# A minibinder for a bacterial lysozyme

The target was lysozyme from a Gammaproteobacteria bacterium.

Target sequence: MNTDTFNEMTQEIKADEGVINEVYLDHLGLPTVGIGHLIREDDPENGLAVGTKIDSERVHELFEADLYTCVAETKLLYPQFEELPAEAQKILCNMMFNMGRPRLSRFHKMKKAVDSSDWTEAANQMLDSKWAKQVPNRANRLIERMKNIQT

Starting binder sequence: MTLWERYQALSEEQRVELLRKVAKIFDYDIDDPDDSDGLDPDDPDDVEDFLENFEFYFKRYPKIFERLIR

Structure prediction before any mutation:
Amino acid sequence: MNTDTFNEMTQEIKADEGVINEVYLDHLGLPTVGIGHLIREDDPENGLAVGTKIDSERVHELFEADLYTCVAETKLLYPQFEELPAEAQKILCNMMFNMGRPRLSRFHKMKKAVDSSDWTEAANQMLDSKWAKQVPNRANRLIERMKNIQT
Amino acid sequence: MTLWERYQALSEEQRVELLRKVAKIFDYDIDDPDDSDGLDPDDPDDVEDFLENFEFYFKRYPKIFERLIR
């Protein structure tokens, strides 16, 4: 992933996730901080009460580490990642950041479509999901972009 | 015994039960297994594939999964 594409992905994920400089609960009731960072047992933030303020520099540090993990895990599911169109790279990483590796790995038909550069079918498989119903605004935007990838 | 060792010692029936708990907590789609992100708990290959990809979360979030294995 080139630097310009990474920077675009970073801004898109930040906008989709939002920034909360305190400990909060995500939509599943799990302790979270910053830009969608699920708090781990070995994080210094582990055990902090909801509403505990967290320094913005720490929030940025967590987000940057999570972005590198996101790209690395996306490459595990899509070994040809570096050869994909920049638009597909950004879409797949946004989905990875949003849902995580276990859920994204279930999209077997989308992966087959991406592997075949069938962007219309990839978009159809994104739509045919519980994920698309749970986050319809984010999903519909990413689906439209996937569909419009020029081959 | 580590959390990972307890997970690996689970029977097939216990792994399916763990999968159902995980699916409920993380809101995975077991109601429509034909969706792209669908999961069929009665298909052993689906269960195995899902749990292999979820193993990283066992290591990353051990307290969450300690509650699931009890």

All structures and outcomes described here were computed, and none was tested experimentally.

## p.Asp27Gly and p.Tyr61Phe

With binder mutations p.Asp27Gly and p.Tyr61Phe, predicted binding was weaker than for the starting design. In a binder loop, Asp27 had formed a salt bridge with target Lys130 and a hydrogen bond with target Gln134; glycine reached both only through its backbone. Phe61, in another loop, kept tyrosine's packing against target Leu38 and Arg40 and added Ile39.

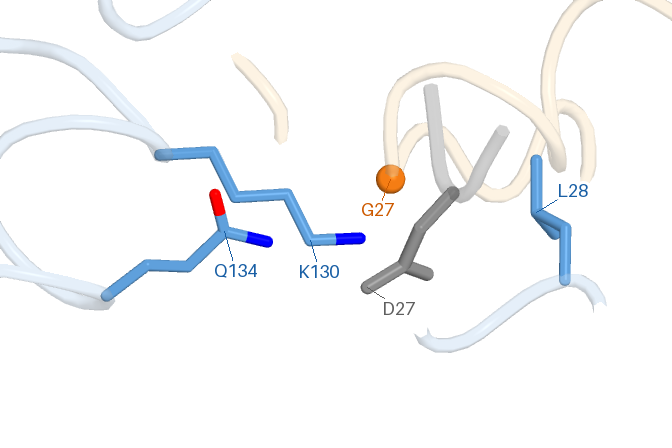
Binder p.Asp27Gly (old side chain gray, new orange) beside target Leu28, Lys130 and Gln134 (blue). Throughout, dashed lines are the polar contacts of just the one model drawn; a bond that most other predictions lack is treated as absent in the text.

## p.Asp29Glu and p.Phe56Met

The variant carrying p.Asp29Glu and p.Phe56Met was predicted to bind worse than the start. Binder loop residue Asp29 had rested against target Lys130, and Phe56 of binder helix 3 against target Arg101. No reliable binding arrangement emerged, leaving the new contacts unknown.

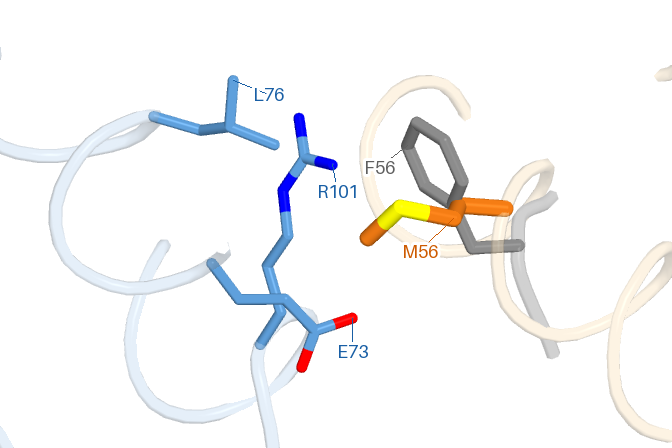
Binder p.Phe56Met with target Glu73, Leu76 and Arg101.

## p.Asp29Tyr and p.Asn53Leu

Together, p.Asp29Tyr and p.Asn53Leu were predicted to destabilize the complex greatly. Binder Asp29 had touched target Lys130, while Asn53 in binder helix 3 had hydrogen-bonded to target Arg101 and lain against Ser105. Leucine's side chain cannot form that bond, but the binder's placement was too uncertain to establish a cause.

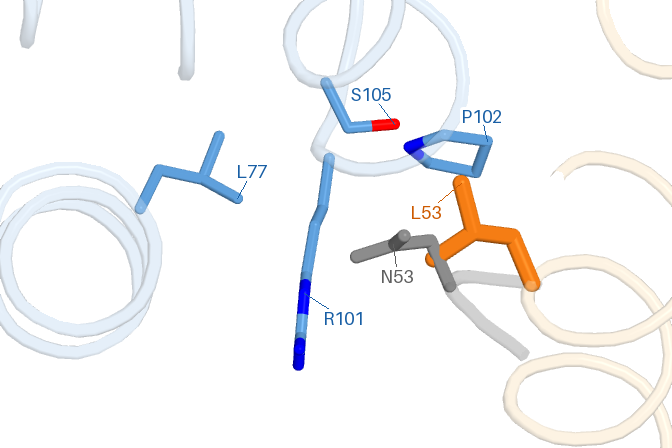
Binder p.Asn53Leu with target Arg101, Pro102 and Ser105.

## p.Asp37Leu and p.Tyr61Leu

Predicted binding weakened with p.Asp37Leu and p.Tyr61Leu. Binder loop residue Asp37 had formed a salt bridge with target Arg103 and hydrogen bonds to the target backbone at Lys130 and Trp131. Leucine, lacking the carboxylate these require, lay against target Arg106 instead, and the binder shifted. Binder Leu61 only grazed target Leu38, Ile39 and Arg40.

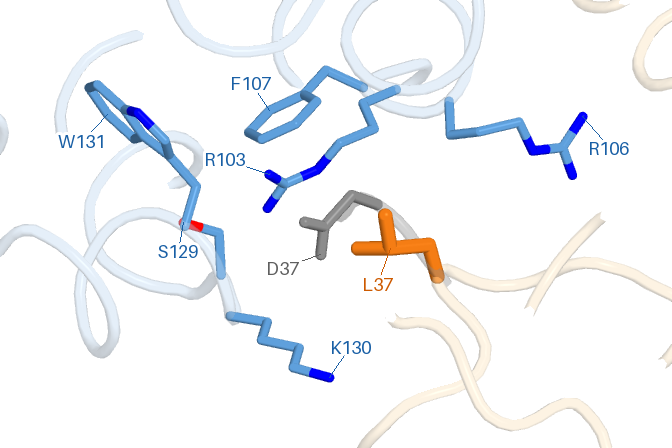
Binder p.Asp37Leu with target Arg103, Arg106, Lys130 and Trp131.

## p.Asp27Met and p.Tyr57Leu

Combining p.Asp27Met and p.Tyr57Leu left predicted binding about the same, and the start remained the best design so far. Binder Met27 gave up the bonds to target Lys130 and Gln134, while its backbone bonded to target Arg103. In binder helix 3, Leu57 covered target Pro102 as tyrosine had. The lost salt bridge therefore seemed dispensable.

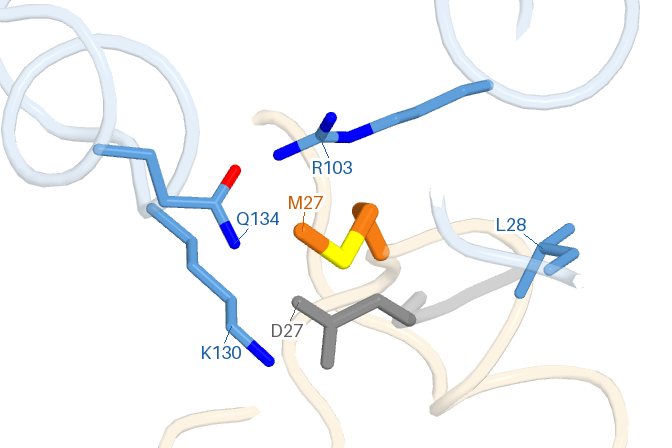
Binder p.Asp27Met with target Arg103, Lys130 and Gln134.

## p.Asp46Glu, p.Tyr57Glu and p.Tyr61Arg

The variant with p.Asp46Glu, p.Tyr57Glu and p.Tyr61Arg was predicted to bind better and became the best design so far. In binder helix 3, Glu46 kept the salt bridge to target Arg106 and added a backbone hydrogen bond to it. Binder Arg61 retained packing against target Leu38 and Arg40 and hydrogen-bonded to the Leu38 backbone. These additions may have outweighed possible repulsion at binder Glu57, which left target Pro102 and sat near target Glu73.

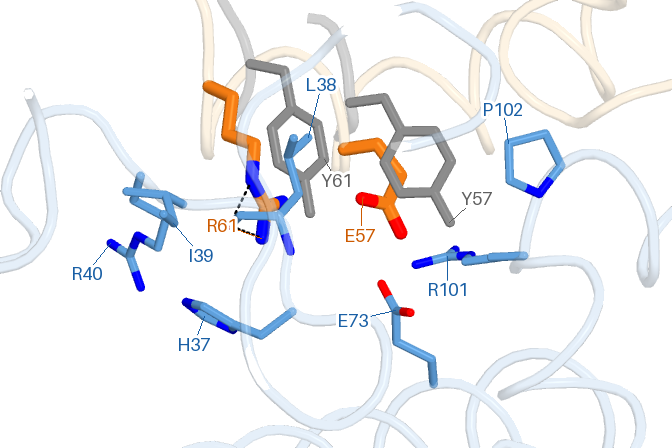
Binder p.Tyr61Arg and p.Tyr57Glu with target Leu38, Arg40, Glu73 and Pro102.

## p.Phe26Tyr and p.Arg61Gln

Adding p.Phe26Tyr and p.Arg61Gln made predicted binding much stronger, and both were carried forward. In binder helix 2, Tyr26 kept phenylalanine's contact with target Pro102 and its backbone hydrogen bond to target Arg103, and now also packed against that arginine. Binder Gln61 lost the hydrogen bond to target Leu38 but still lay against Leu38 and Arg40. Either the added packing or the removal of a positive charge beside target Arg40 could have helped.

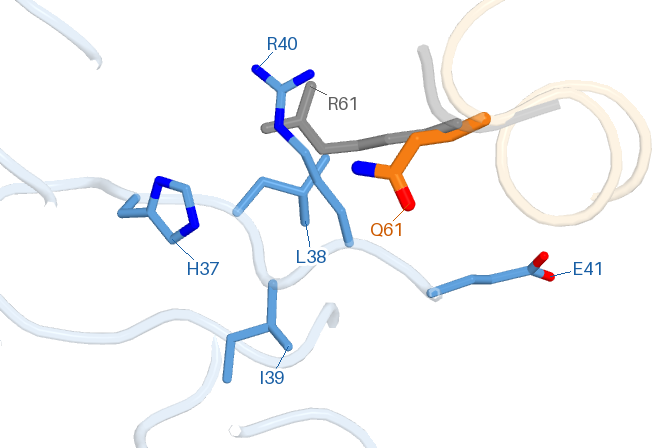
Binder p.Arg61Gln with target Leu38, Ile39 and Arg40.

## p.Asp27Gly, p.Phe56Pro and p.Gln61Arg

Predicted binding became much weaker with p.Asp27Gly, p.Phe56Pro and p.Gln61Arg. Binder Gly27 lost contact with target His27 and Arg103, and binder Pro56 scarcely reached target Arg101. Binder Arg61 stayed against target Arg40 and bonded to the Ile39 backbone. Glycine loosens loops and proline disrupts helices, so backbone effects were a plausible cause.

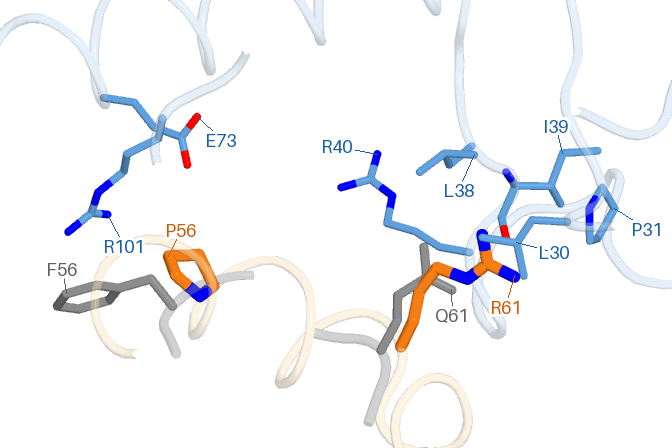
Binder p.Gln61Arg and p.Phe56Pro with target Ile39, Arg40, Glu73 and Arg101.

## p.Tyr28Val and p.Gln61Arg

The pair p.Tyr28Val and p.Gln61Arg was predicted to stabilize the complex, giving a new best design so far. Binder loop residue Tyr28 had lain against target Arg103 and Lys130; the smaller valine met Arg103 and Arg106. Binder Arg61 regained its bond to the backbone of target Leu38, despite the nearby positive charge of target Arg40. Binder Asp27 also recovered its salt bridge with target Lys130. Neither mutation could be credited alone.

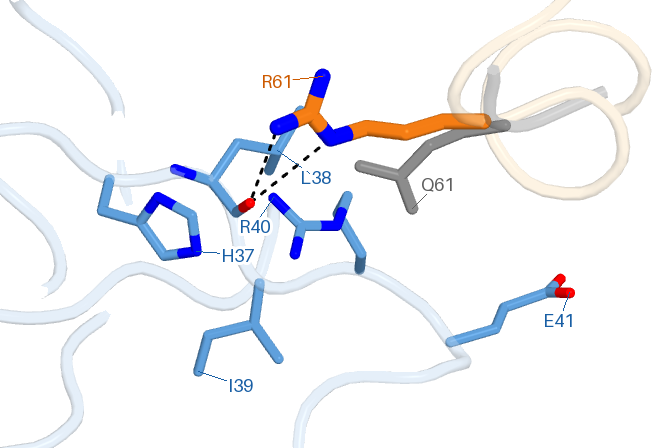
Binder p.Gln61Arg with target Leu38, Ile39 and Arg40.

## p.Asp37Leu and p.Phe50Gln

With p.Asp37Leu and p.Phe50Gln, the design was predicted to bind much worse. The mutations removed the carboxylate that held target Arg103, Lys130 and Trp131, and a ring in binder helix 3 that covered target Pro102 and Arg106. Both losses could have mattered, though the variant could not be placed reliably on the target.

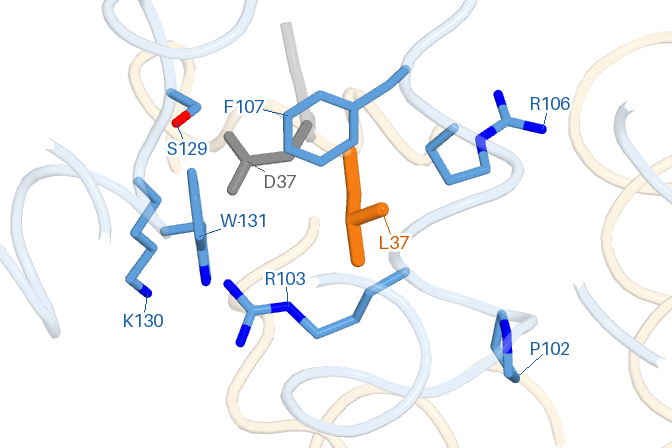
Binder p.Asp37Leu with target Arg103, Phe107, Lys130 and Trp131.

## p.Gln14Lys and p.Lys63Ser

Introducing p.Gln14Lys and p.Lys63Ser weakened predicted binding greatly. Position 14 in binder helix 2 had no consistent target contact before or after. In binder helix 4, Lys63 had rested against target Glu41, which serine hardly reached, suggesting that a long, positive side chain suited this acidic partner.

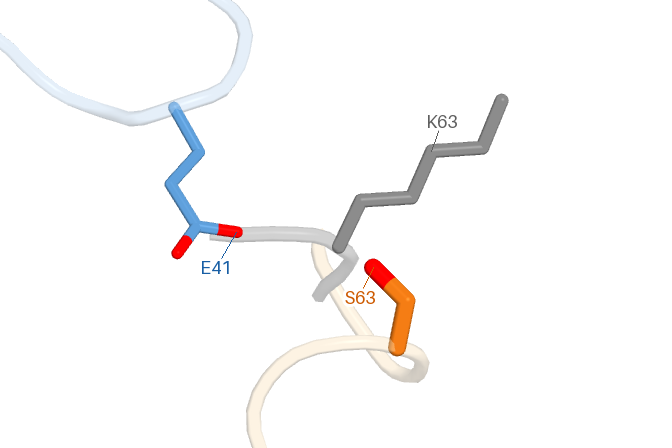
Binder p.Lys63Ser near target Glu41, with the old binder superimposed on the new pose.

## p.Lys63Ser and p.Ile64Leu

The helix 4 mutations p.Lys63Ser and p.Ile64Leu were predicted to destabilize the complex markedly. Binder Ser63 replaced lysine's packing against target Glu41 with a hydrogen bond, while binder Leu64 lost isoleucine's contact with target Leu30. The new bond apparently did not make up for the lost packing.

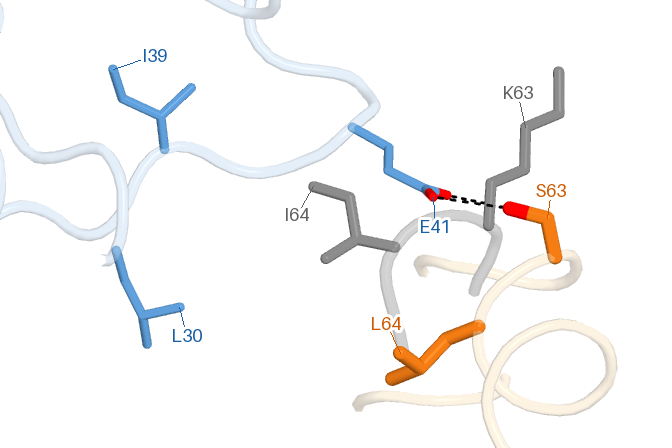
Binder p.Lys63Ser and p.Ile64Leu with target Leu30, Ile39 and Glu41.

## p.Asp35Val, p.Ser36Pro and p.Lys63Ser

The variant bearing p.Asp35Val, p.Ser36Pro and p.Lys63Ser was predicted to bind worse. In the binder loop, Val35 lost the salt bridge to target Lys133. Binder Pro36 packed against target Gln125 and Asp128 but, having neither a hydroxyl nor a backbone NH, lost serine's hydrogen bonds to them. Binder Ser63 again bonded to target Glu41.

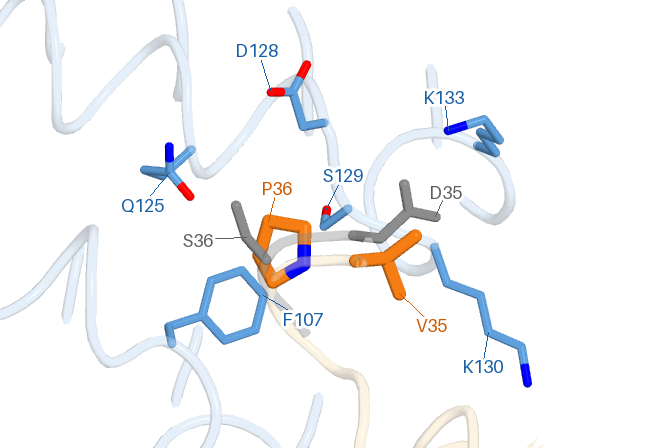
Binder p.Ser36Pro and p.Asp35Val with target Gln125, Asp128 and Lys133.

## p.Asp49Glu and p.Arg67Lys

Predicted binding was essentially unchanged by p.Asp49Glu and p.Arg67Lys, and neither was kept. In binder helix 3, the longer Glu49 preserved the salt bridge to target Arg106 and also reached target His108. Binder Lys67, in helix 4, lost a glancing contact with target Leu30.

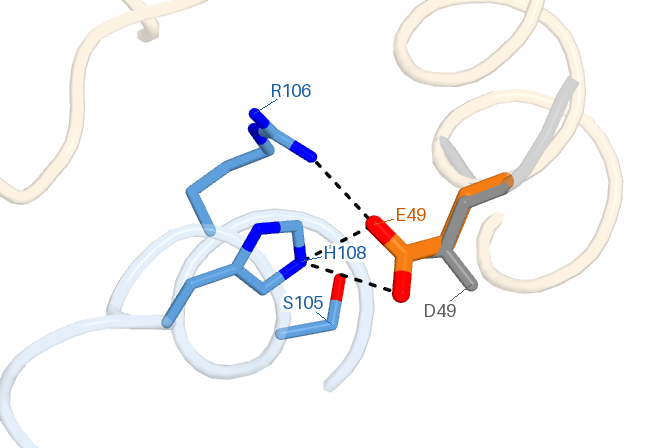
Binder p.Asp49Glu with target Ser105, Arg106 and His108.

## p.Ile25Val and p.Phe56Pro

Mutations p.Ile25Val and p.Phe56Pro gave weaker predicted binding. In binder helix 2, Val25 still packed against target Leu28, whereas binder Pro56 only brushed target Arg101. Loss of the ring against that arginine, or strain in the helix, may have been responsible.

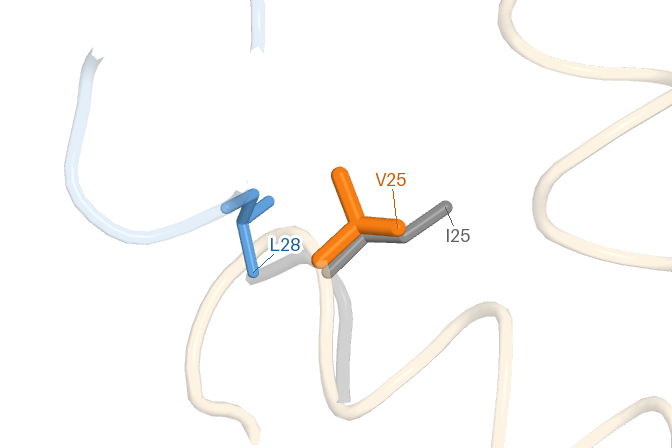
Binder p.Ile25Val with target Leu28.

## p.Asp27Gly and p.Ile64Leu

Pairing p.Asp27Gly with p.Ile64Leu made predicted binding much weaker. Binder Gly27 exchanged the bonds to target Lys130 and Gln134 for a backbone bond to target Arg103. Binder Leu64 again failed to hold target Leu30, suggesting that isoleucine's branching fitted better there.

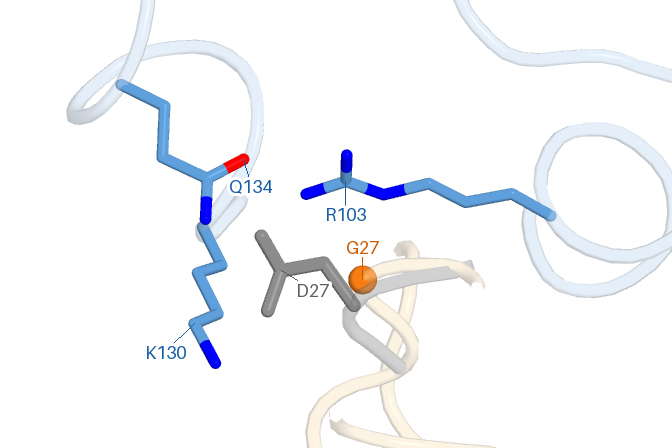
Binder p.Asp27Gly with target Arg103, Lys130 and Gln134.

## p.Asp34Tyr, p.Phe54Asn and p.Arg61Phe

The combination of p.Asp34Tyr, p.Phe54Asn and p.Arg61Phe was predicted to bind far worse. Binder loop position 34 remained only marginally in touch with target Asp128. In binder helix 3, Asn54 still met target Pro102, but a small amide probably suited that nonpolar ring poorly. Binder Phe61 lost arginine's hydrogen bond and merely skimmed target Leu38 and Arg40.

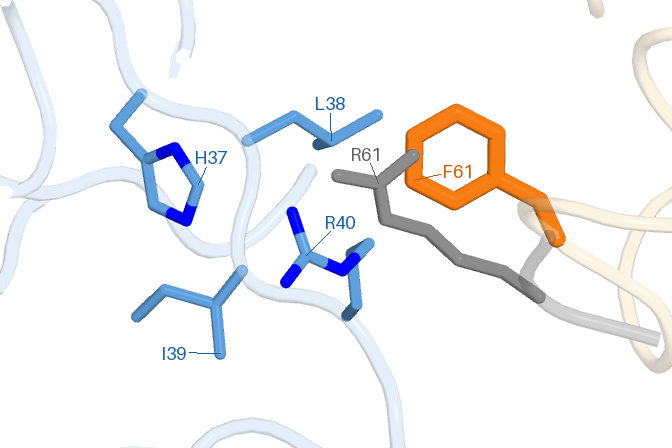
Binder p.Arg61Phe with target Leu38, Ile39 and Arg40.

## p.Tyr26Arg, p.Phe54Leu and p.Phe56Met

Together, p.Tyr26Arg, p.Phe54Leu and p.Phe56Met were predicted to destabilize the complex greatly. Binder Arg26 stayed against target Pro102 and bonded to the backbone of target Met99. However, binder Leu54 hardly reached target Pro102, and binder Met56 lost target Arg101, suggesting that broad aromatic faces covered this patch better.

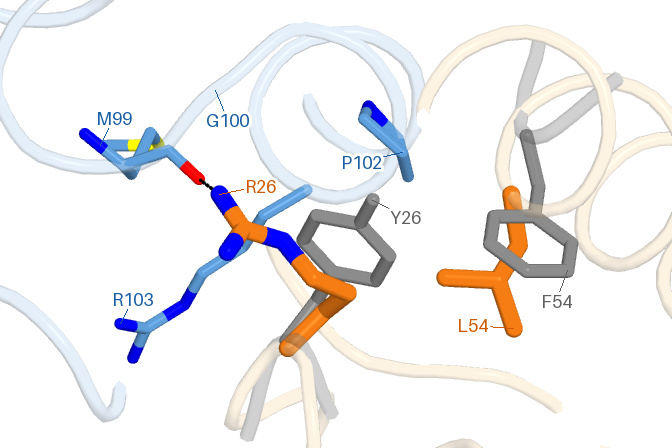
Binder p.Tyr26Arg and p.Phe54Leu with target Met99, Pro102 and Arg103.

## The final design and what the target favored

The best design overall carried p.Phe26Tyr, p.Tyr28Val, p.Asp46Glu, p.Tyr57Glu and p.Tyr61Arg, and was predicted to bind much better than the start.

Final binder sequence: MTLWERYQALSEEQRVELLRKVAKIYDVDIDDPDDSDGLDPDDPDEVEDFLENFEFEFKRRPKIFERLIR

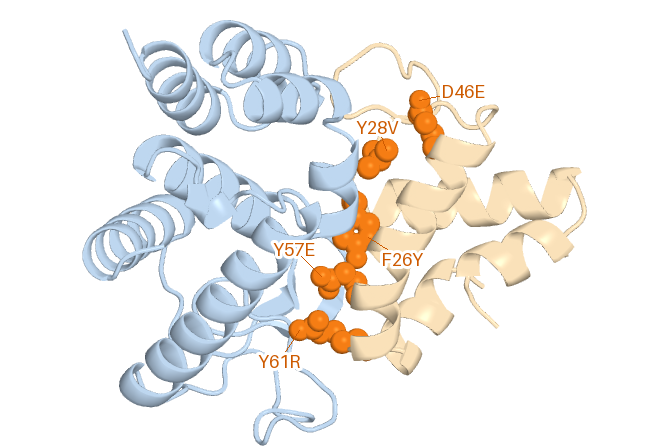
The final complex, with the target pale blue, the binder pale orange and side chains that differ from the start as orange spheres.

Because mutations were tested in groups, preferences at single positions remained inferences. The predictions favored an acidic, hydrogen-bonding binder loop: Asp35 facing target Lys133, Ser36 bonding to target Gln125 and Asp128, and Asp37 engaging target Arg103 and the backbone of Lys130 and Trp131. Either aspartate or glutamate at binder position 49 suited target Arg106.

They also favored aromatic rings at binder positions 26, 50 and 54 around target Pro102, and at 56 against target Arg101, with a compact valine fitting at 28. Binder Lys63 suited target Glu41, and binder Ile64 suited target Leu30. At binder position 61, the long, polar arginine and glutamine each appeared in improved designs, whereas phenylalanine and leucine never did.

The predictions argued against variants with glycine at binder position 27, leucine at 37 or 64, proline or methionine at 56, or serine at 63, each of which repeatedly accompanied weaker predicted binding.